User: The target is the anti-sigma B factor RsbW, and the binder is a nanobody.
Target sequence: MDDYVKIDIPAKAEFVSLGRLALSGLLRSRGGYSEDALDDLKLALTEACSNSVRHAYDHDEGQVHLEFTVHSDRVTLLIRDEGGGFHEEDDDCPECRGFDGLHLAEGGMGMSIIRAVVDGFDLQKPNGGGTVLILTKHRDL
Starting nanobody: QVQLVESGGGLVQAEGSLRLSCLVSGDISGILLIGWYRQAPGKQREFVARILSNGKIDYADSVRGRFTISKDNSKKTLYLQMGSLQPEDTAVYYCRLLKDTSYWGQGTQVTVSS

Folding the sequences together gives this model.
Amino acid sequence: MDDYVKIDIPAKAEFVSLGRLALSGLLRSRGGYSEDALDDLKLALTEACSNSVRHAYDHDEGQVHLEFTVHSDRVTLLIRDEGGGFHEEDDDCPECRGFDGLHLAEGGMGMSIIRAVVDGFDLQKPNGGGTVLILTKHRDL
Amino acid sequence: QVQLVESGGGLVQAEGSLRLSCLVSGDISGILLIGWYRQAPGKQREFVARILSNGKIDYADSVRGRFTISKDNSKKTLYLQMGSLQPEDTAVYYCRLLKDTSYWGQGTQVTVSS
Repeated sequence: MDDYVKIDIPAKAEFVSLGRLALSGLLRSRGGYSEDALDDLKLALTEACSNSVRHAYDHDEGQVHLEFTVHSDRVTLLIRDEGGGFHEEDDDCPECRGFDGLHLAEGGMGMSIIRAVVDGFDLQKPNGGGTVLILTKHRDL
Repeated sequence: QVQLVESGGGLVQAEGSLRLSCLVSGDISGILLIGWYRQAPGKQREFVARILSNGKIDYADSVRGRFTISKDNSKKTLYLQMGSLQPEDTAVYYCRLLKDTSYWGQGTQVTVSS
């Protein structure tokens, strides 16, 4: 039987921490994930939620919908918004390029970190609008 | 490939300071994050501080205000300035570089005596 948690948070940076706390609590109580994996998942969640906050709602205060599903061999994070959406190609943040001499990753800076720390990555654009990002990480313990 | 070599660890009294260095060599194109992690005896490795490719700097709550991460790109070196050290900071400190996968150094021992 899979465990399932659903949380709706305001699309504001200060509320992303609630999602991280819920994810950490869920996965620590179940076991099966190292602290390295938990840290990487929290980083991925933070970047995904920040993208939703920056790109999904122009002048409105909307919500970010989080769904965590713990399977026997993996966890799935679903991050959904109803805004204008975000694109992998549109995640380049010119003002975020701060490394002199260290190269930024090619091909979409905001999402590249997420892809590098998860095992599965699926970005969906429903016909009715909004964005659904689905991330998967396998147990490492 | 990428190689990371940590240095600067040692024995220090409580309230003392150390600066760790991580020399990076090899193919450093496409770095997504570079940072410091630590593993105390009998514990799992934990995040300490990192610099993300978008310029953000993150610190673990336990070290915020006491540790400062920095880098010197010309020397291909990452630094961790550690101040107000406590015995709880005793650990092996590892440098991590993420690009296509994670690369880890062999670690440098920091021991803080009370």
Binding effects here, like the structures, are inferred by computation, not observed in experiments.

User: Counting sequentially along each chain, take three swaps in the nanobody: histidine in place of Arg50, phenylalanine in place of Arg96 and proline in place of Lys99. What happens?

Model: Arg50, in the second binding loop (CDR2), forms a salt bridge with the target's Asp39 and lies against its Leu43. Arg96, in CDR3, forms another with target Asp40, while nearby Lys99 only grazes Ala116. The variant is predicted to be severely damaging, so the start remains the best design so far. The model finds no reliable binding position, leaving no new contacts to read. A likely reason is the loss of positive charge opposite two target aspartates.

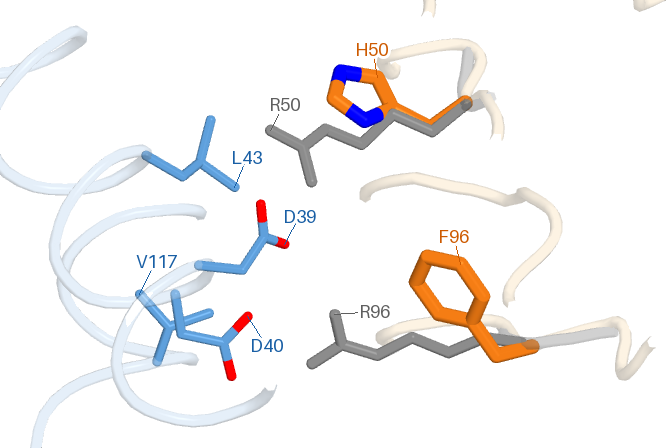
Close-up of histidine in place of Arg50 and phenylalanine in place of Arg96, laid onto the earlier pose, with old side chains gray, new ones orange and target residues Asp39, Asp40, Leu43 and Val117 blue. Here and below, any dashes link polar atoms that lie close in one sampled model; the description keeps to bonds found in a majority of the models.

User: On the starting design, what about proline in place of Leu52 and phenylalanine in place of Ser53?

Model: Both are in CDR2. Leu52 sits against target Leu43 and Ile113; Ser53 makes only slight contacts, including with Arg97 and Leu104. Together the swaps are predicted to weaken binding, and the start is kept. The nanobody shifts on the target. Phe53 now meets target Phe99, but Pro52 has no lasting contact, and the binder's Lys56 loses its salt bridge with target Glu47. Proline's smaller, more rigid side chain may be a poor substitute for leucine here, though the pair cannot be separated.

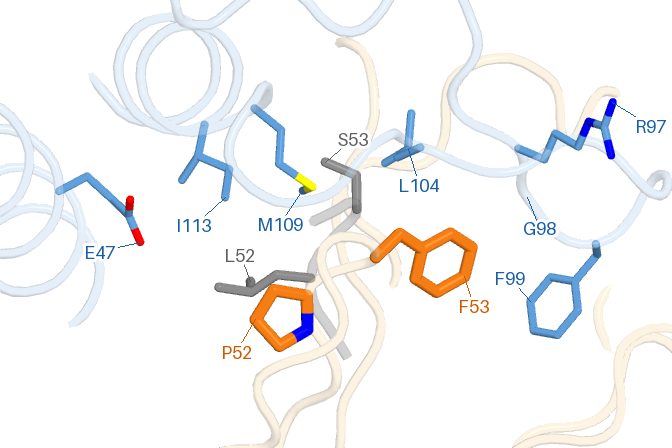
Close-up of proline in place of Leu52 and phenylalanine in place of Ser53, near target residues Phe99, Met109 and Ile113.

User: Next, valine in place of Ser29 and lysine in place of Ile31, again on the start?

Model: These are CDR1 positions. Ser29 has a marginal contact with target His103, and Ile31 rests on target Leu102. This variant is predicted to be strongly damaging, so it is dropped. No dependable pose emerges. Lysine probably suits this spot poorly because it sets a charge where an oily side chain met a leucine; what valine contributes is unknown.

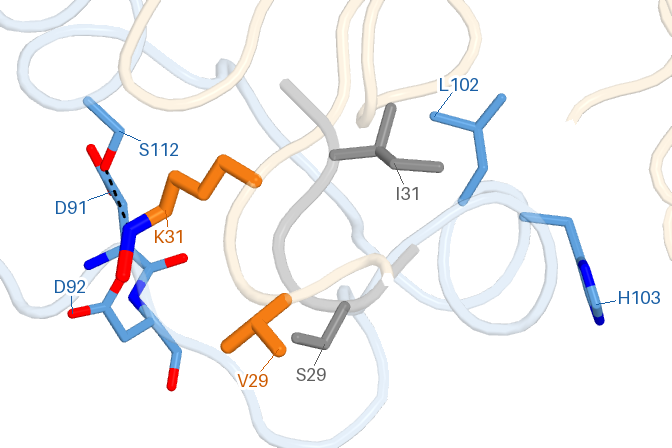
Close-up of valine in place of Ser29 and lysine in place of Ile31, near target residues Leu102 and His103.

User: How about tyrosine at two places, in place of Leu52 and of Arg96?

Model: Leu52 covers target Leu43 and Ile113, and Arg96 pairs with target Asp40. Binding is predicted to weaken greatly, and the starting design stays in front. Again the model offers no trustworthy pose. Tyrosine carries no positive charge to answer Asp40, which may account for much of the loss, but the effect of Tyr52 is not isolated.

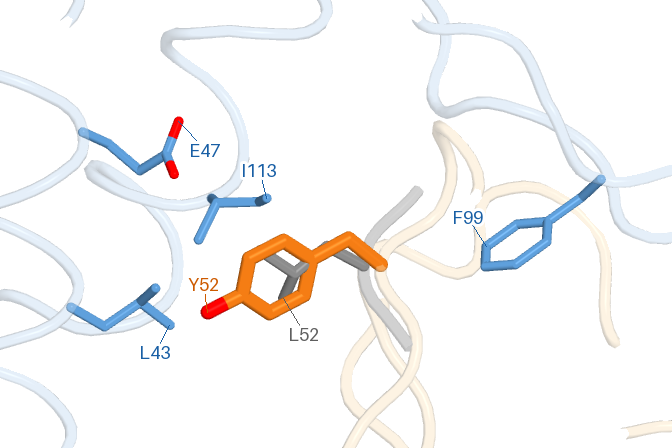
Close-up of tyrosine in place of Leu52, laid onto the earlier pose, near target residues Leu43, Phe99 and Ile113.

User: And valine in place of Ile28 with tyrosine in place of Ile31?

Model: Both belong to CDR1: Ile28 brushes target His103, and Ile31 lies on target Leu102. The pair is predicted to be damaging, so neither swap is carried forward. Yet Val28 now meets target Phe99, Tyr31 reaches Gly98 and Phe99, and the binder's Tyr37 gains a hydrogen bond to target Asp39. These contacts do not explain the poorer result.

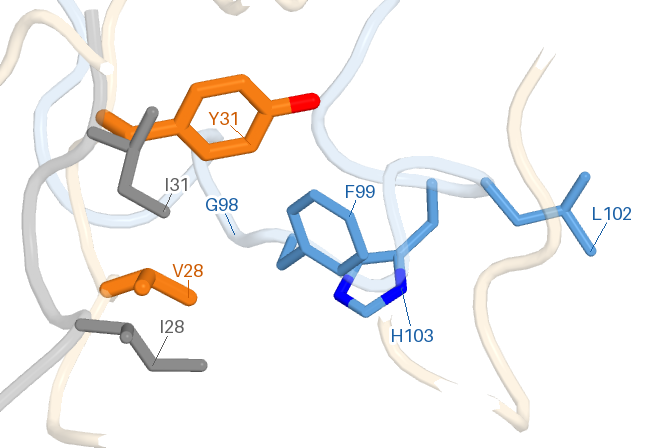
Close-up of valine in place of Ile28 and tyrosine in place of Ile31, near target residues Gly98, Phe99, Leu102 and His103.

User: Still from the start, try threonine in place of Ile31, serine in place of Gly55 and valine in place of Leu98.

Model: Ile31 contacts target Leu102, Gly55 in CDR2 skims Cys96, and Leu98 in CDR3 sits against Ala116. The trio is predicted to weaken binding, and the start is retained. The pose moves: Thr31 turns to target Phe99, Ser55 makes only faint contacts, and Val98 keeps just a trace of Ala116. The binder's Gln44 also gives up its packing against target Glu35. Valine's shorter side chain may fill the space by Ala116 less well, but three swaps came together.

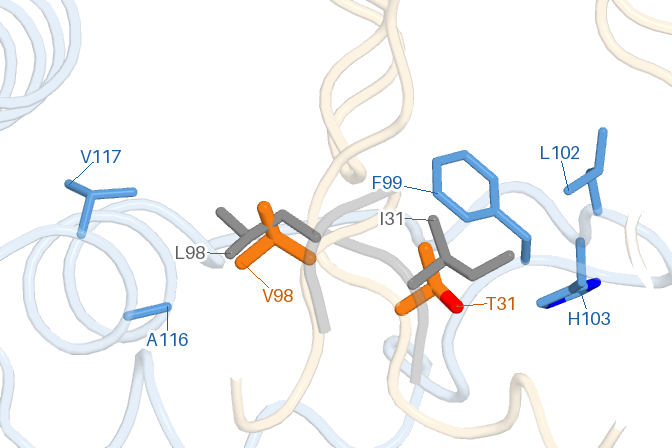
Close-up of threonine in place of Ile31 and valine in place of Leu98, near target residues Phe99, Leu102, Ala116 and Val117.

User: What about phenylalanine in place of Leu52 and threonine in place of Asp100?

Model: Leu52 touches target Leu43 and Ile113; Asp100, in CDR3, has no lasting target contact. This pair is predicted to be advantageous, and it becomes the best design so far. Phe52 keeps both of leucine's partners, and Thr100 lightly touches Ala116. Elsewhere, the binder's Tyr37 gains a hydrogen bond to target Asp39 and Leu98 reaches Val117, although Lys56 loses its salt bridge with Glu47. Phenylalanine's larger oily surface plausibly suits these neighbors, but the credit belongs to the pair.

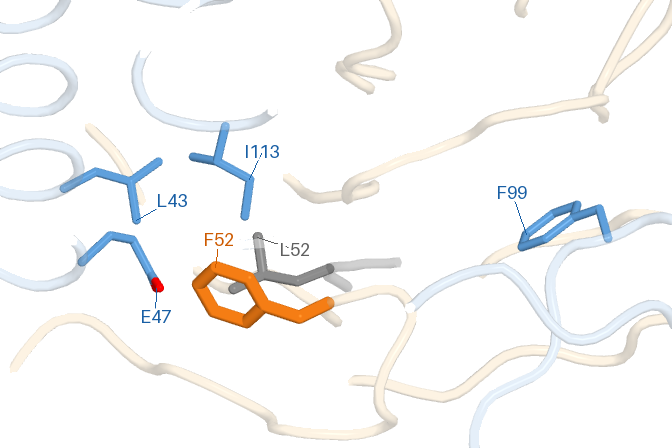
Close-up of phenylalanine in place of Leu52, near target residues Leu43, Phe99 and Ile113.

User: On that new best, consider tyrosine in place of Ile34, with phenylalanine in place of both Ser53 and Thr100.

Model: Ile34, in CDR1, now rests on target Phe99. Ser53 has weak contacts with Arg97, Leu104 and Met109, and Thr100 a light one with Ala116. The set is predicted to be damaging, so the best design is unchanged. The pose shifts. Phe53 gains Phe99 and Met109, but Tyr34 has no stable partner, and the binder's Ile31 and Asn54 lose their contacts with Phe99 and Met109 respectively. The added bulk may disturb this tight area, though no single swap can be blamed.

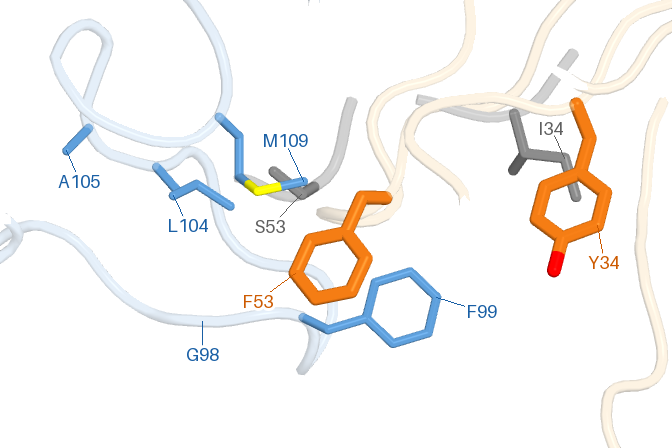
Close-up of tyrosine in place of Ile34 and phenylalanine in place of Ser53, near target residues Phe99, Leu104 and Met109.

User: At the same region, how do methionine in place of Ile34, alanine in place of Ser53 and aspartate in place of Asn54 fare?

Model: Ile34 covers target Phe99, Ser53 makes only slight contacts, and Asn54 in CDR2 sits against Met109. Together these swaps are predicted to strengthen binding, and all three are carried forward. Met34 keeps Phe99, Ala53 now meets it too, and Asp54 holds Met109 while adding Cys96. The binder's Lys56 also regains its salt bridge with target Glu47. Small or flexible nonpolar side chains at 34 and 53 may fit around Phe99 comfortably; the share due to Asp54 is unclear.

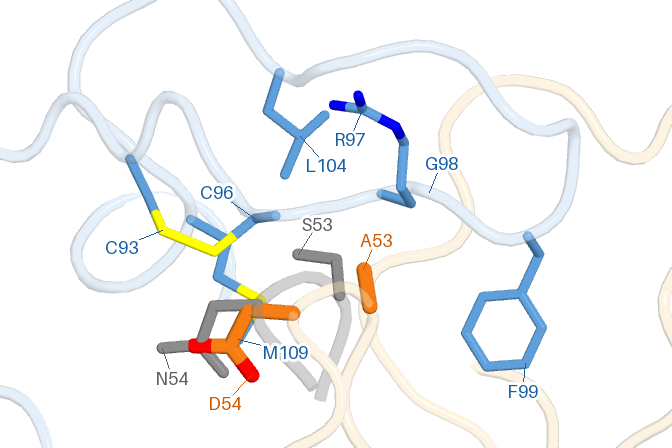
Close-up of alanine in place of Ser53 and aspartate in place of Asn54, near target residues Cys96, Phe99 and Met109.

User: Now tyrosine in place of Ile31 and arginine in place of Lys56?

Model: Ile31 currently lies on target Phe99, and Lys56 pairs with Glu47. The swaps are predicted to be advantageous, giving a new best design so far. Tyr31 moves to target Gly98, while Arg56 preserves the salt bridge with Glu47. The binder's Val24, Ile28 and Lys76 all gain contact with Phe99. Those added contacts may help. Tyr31 appeared earlier in a weaker variant, alongside Val28 and in a different background, so its own value remains uncertain.

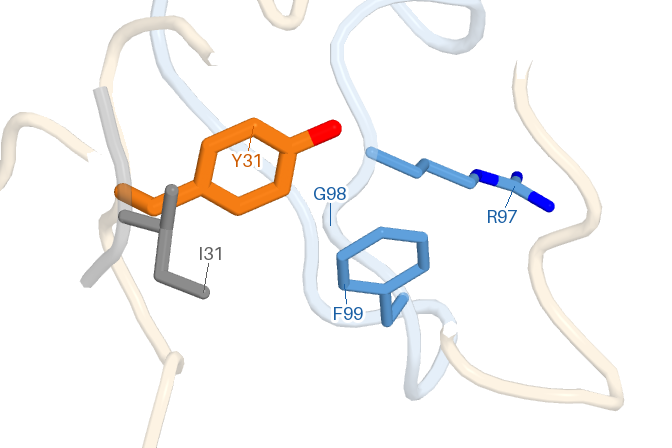
Close-up of tyrosine in place of Ile31, near target residues Arg97, Gly98 and Phe99.

User: Would phenylalanine in place of both Gly30 and Leu98 change things?

Model: Gly30, in CDR1, slightly touches target Leu104; Leu98 is nestled against Ala116 and Val117. The double swap is predicted to be highly damaging and is not kept. Curiously, Phe30 gains target Cys96, and Phe98 retains both of leucine's partners. The contacts therefore do not account for the drop; extra bulk may strain the fit, but that is only a guess.

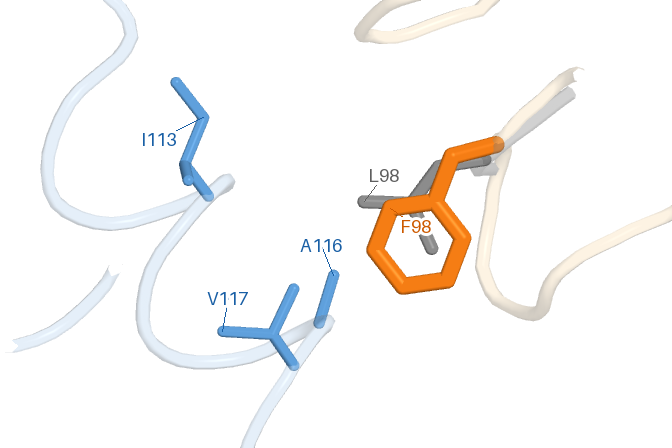
Close-up of phenylalanine in place of Leu98, near target residues Ile113, Ala116 and Val117.

User: Then tryptophan in place of Gly30 and isoleucine in place of Arg56?

Model: Gly30 has its faint contact with target Leu104, and Arg56 its salt bridge with Glu47. Binding is predicted to weaken sharply, leaving the best design as it was. Trp30 merely grazes Gly98, Ile56 finds no steady partner, and the binder's Lys76 lets go of Phe99. Uncharged isoleucine cannot replace arginine's attraction to Glu47, a probable part of the loss.

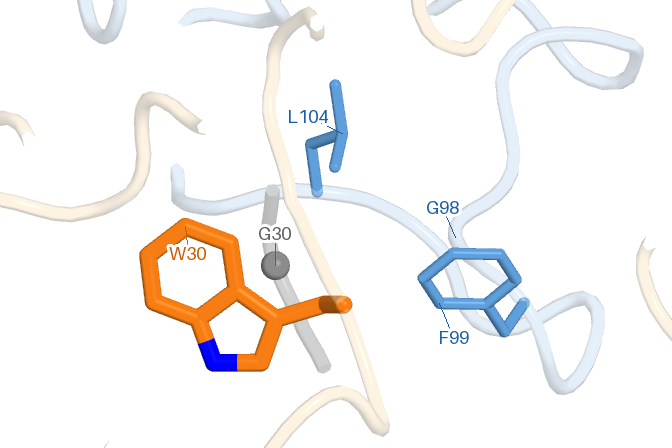
Close-up of tryptophan in place of Gly30, near target residues Gly98, Phe99 and Leu104.

User: What if tyrosine goes in place of Asp54 and phenylalanine in place of Arg56?

Model: Asp54 contacts target Cys96 and Met109, and Arg56 pairs with Glu47. The variant is predicted to be damaging, so both original residues stay. Tyr54 keeps Met109 but not Cys96, and Phe56 makes no lasting contact. The binder's Val24 also leaves Phe99, and Phe52 leaves Met109. Losing the charge pair with Glu47 is a reasonable explanation, with Tyr54's part unresolved.

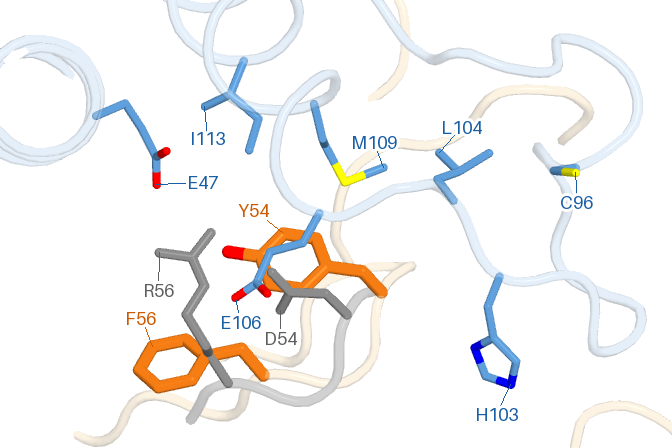
Close-up of tyrosine in place of Asp54 and phenylalanine in place of Arg56, near target residues Glu47, Cys96 and Met109.

User: Next, valine in place of Ile28, leucine in place of Arg50 and lysine in place of Arg56?

Model: Ile28 lies on target Phe99, while Arg50 and Arg56 form salt bridges with Asp39 and Glu47. This trio is predicted to be severely damaging, and the best design stands. The pose shifts; Val28 loses its partner, Leu50 scarcely meets Leu43, and Lys56 ends up near the target's like-charged Arg54. The binder's Arg45 picks up Asp39, but Tyr37 loses its hydrogen bond there and Gln44 loses Glu35. Removing Arg50's charge probably matters, though it is not tested alone.

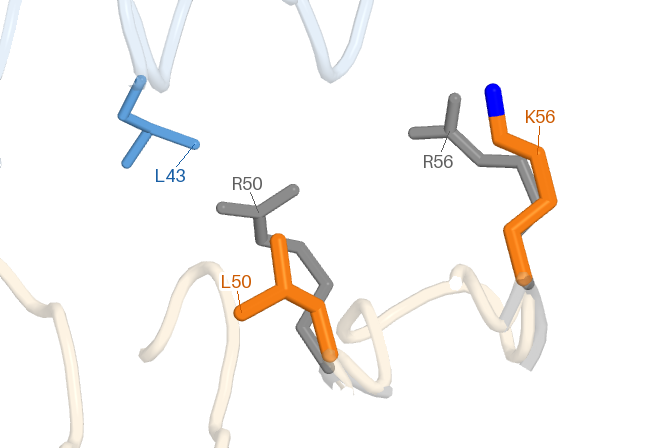
Close-up of leucine in place of Arg50 and lysine in place of Arg56, with the old binder laid onto the new pose, near target residue Leu43.

User: And tyrosine in place of Arg56 with lysine in place of Thr100?

Model: Arg56 holds target Glu47, and Thr100 lightly touches Ala116. The pair is predicted to be strongly damaging, so it is set aside. The pose shifts, neither new residue has a stable target contact, and the binder's Val24, Ile28 and Tyr31 lose theirs. Tyrosine lacks the positive charge that pairs with Glu47, a likely contributor, while Lys100's effect cannot be separated.

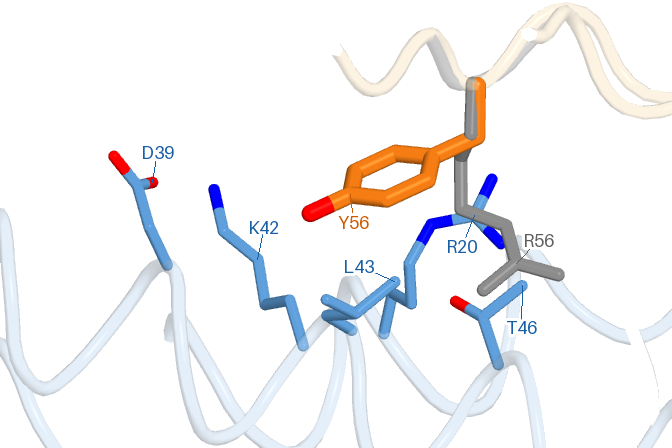
Close-up of tyrosine in place of Arg56, with the old binder laid onto the new pose, near target residues Asp39, Leu43 and Thr46.

User: Which design is best overall, then?

Model: It is the one that gained tyrosine in place of Ile31 and arginine in place of Lys56, on top of the earlier accepted swaps. It is predicted to bind far more strongly than the start.
Final nanobody: QVQLVESGGGLVQAEGSLRLSCLVSGDISGYLLMGWYRQAPGKQREFVARIFADGRIDYADSVRGRFTISKDNSKKTLYLQMGSLQPEDTAVYYCRLLKTTSYWGQGTQVTVSS

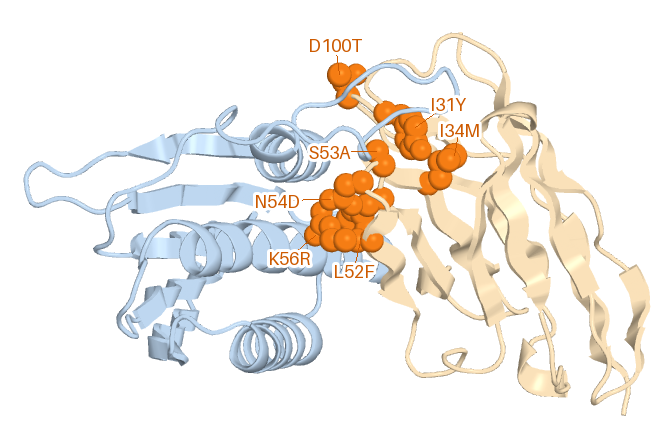
The whole final complex, with the target pale blue, the binder pale orange and the side chains that differ from the start shown as orange spheres.

User: So what does this target want from a binder?

Model: The predictions favor positive charge facing the target's acidic patch: Arg50 for Asp39, Arg96 for Asp40 and Arg56 for Glu47. Every variant that removes one of these charges is predicted to be worse, though always alongside other swaps. Lysine at 56 can also pair with Glu47, but less consistently. Arg45 with Asp36 and Gln44 with Glu35 complete this edge, although neither was varied.

Around target Leu43, Phe99, Met109 and Ile113, nonpolar side chains are favored: phenylalanine at 52, methionine at 34 and small alanine at 53. Proline or tyrosine at 52, tyrosine at 34 and phenylalanine at 53 appear only in weaker variants. Leucine at 98 suits Ala116 and Val117 better than the sets carrying valine or phenylalanine. Aspartate at 54 and threonine at 100 belong to improved combinations, but their separate value is unknown.

In CDR1, tyrosine at 31 works in the final setting but not in every one, while the sets with lysine or threonine there fare worse. It also seems wise to keep Gly30, since both variants with a bulky aromatic there are predicted to be strongly damaging. Above all, the predictions advise against trading a charge pair for an oily side chain, or judging a swap by contacts alone: several weaker variants gain contacts too.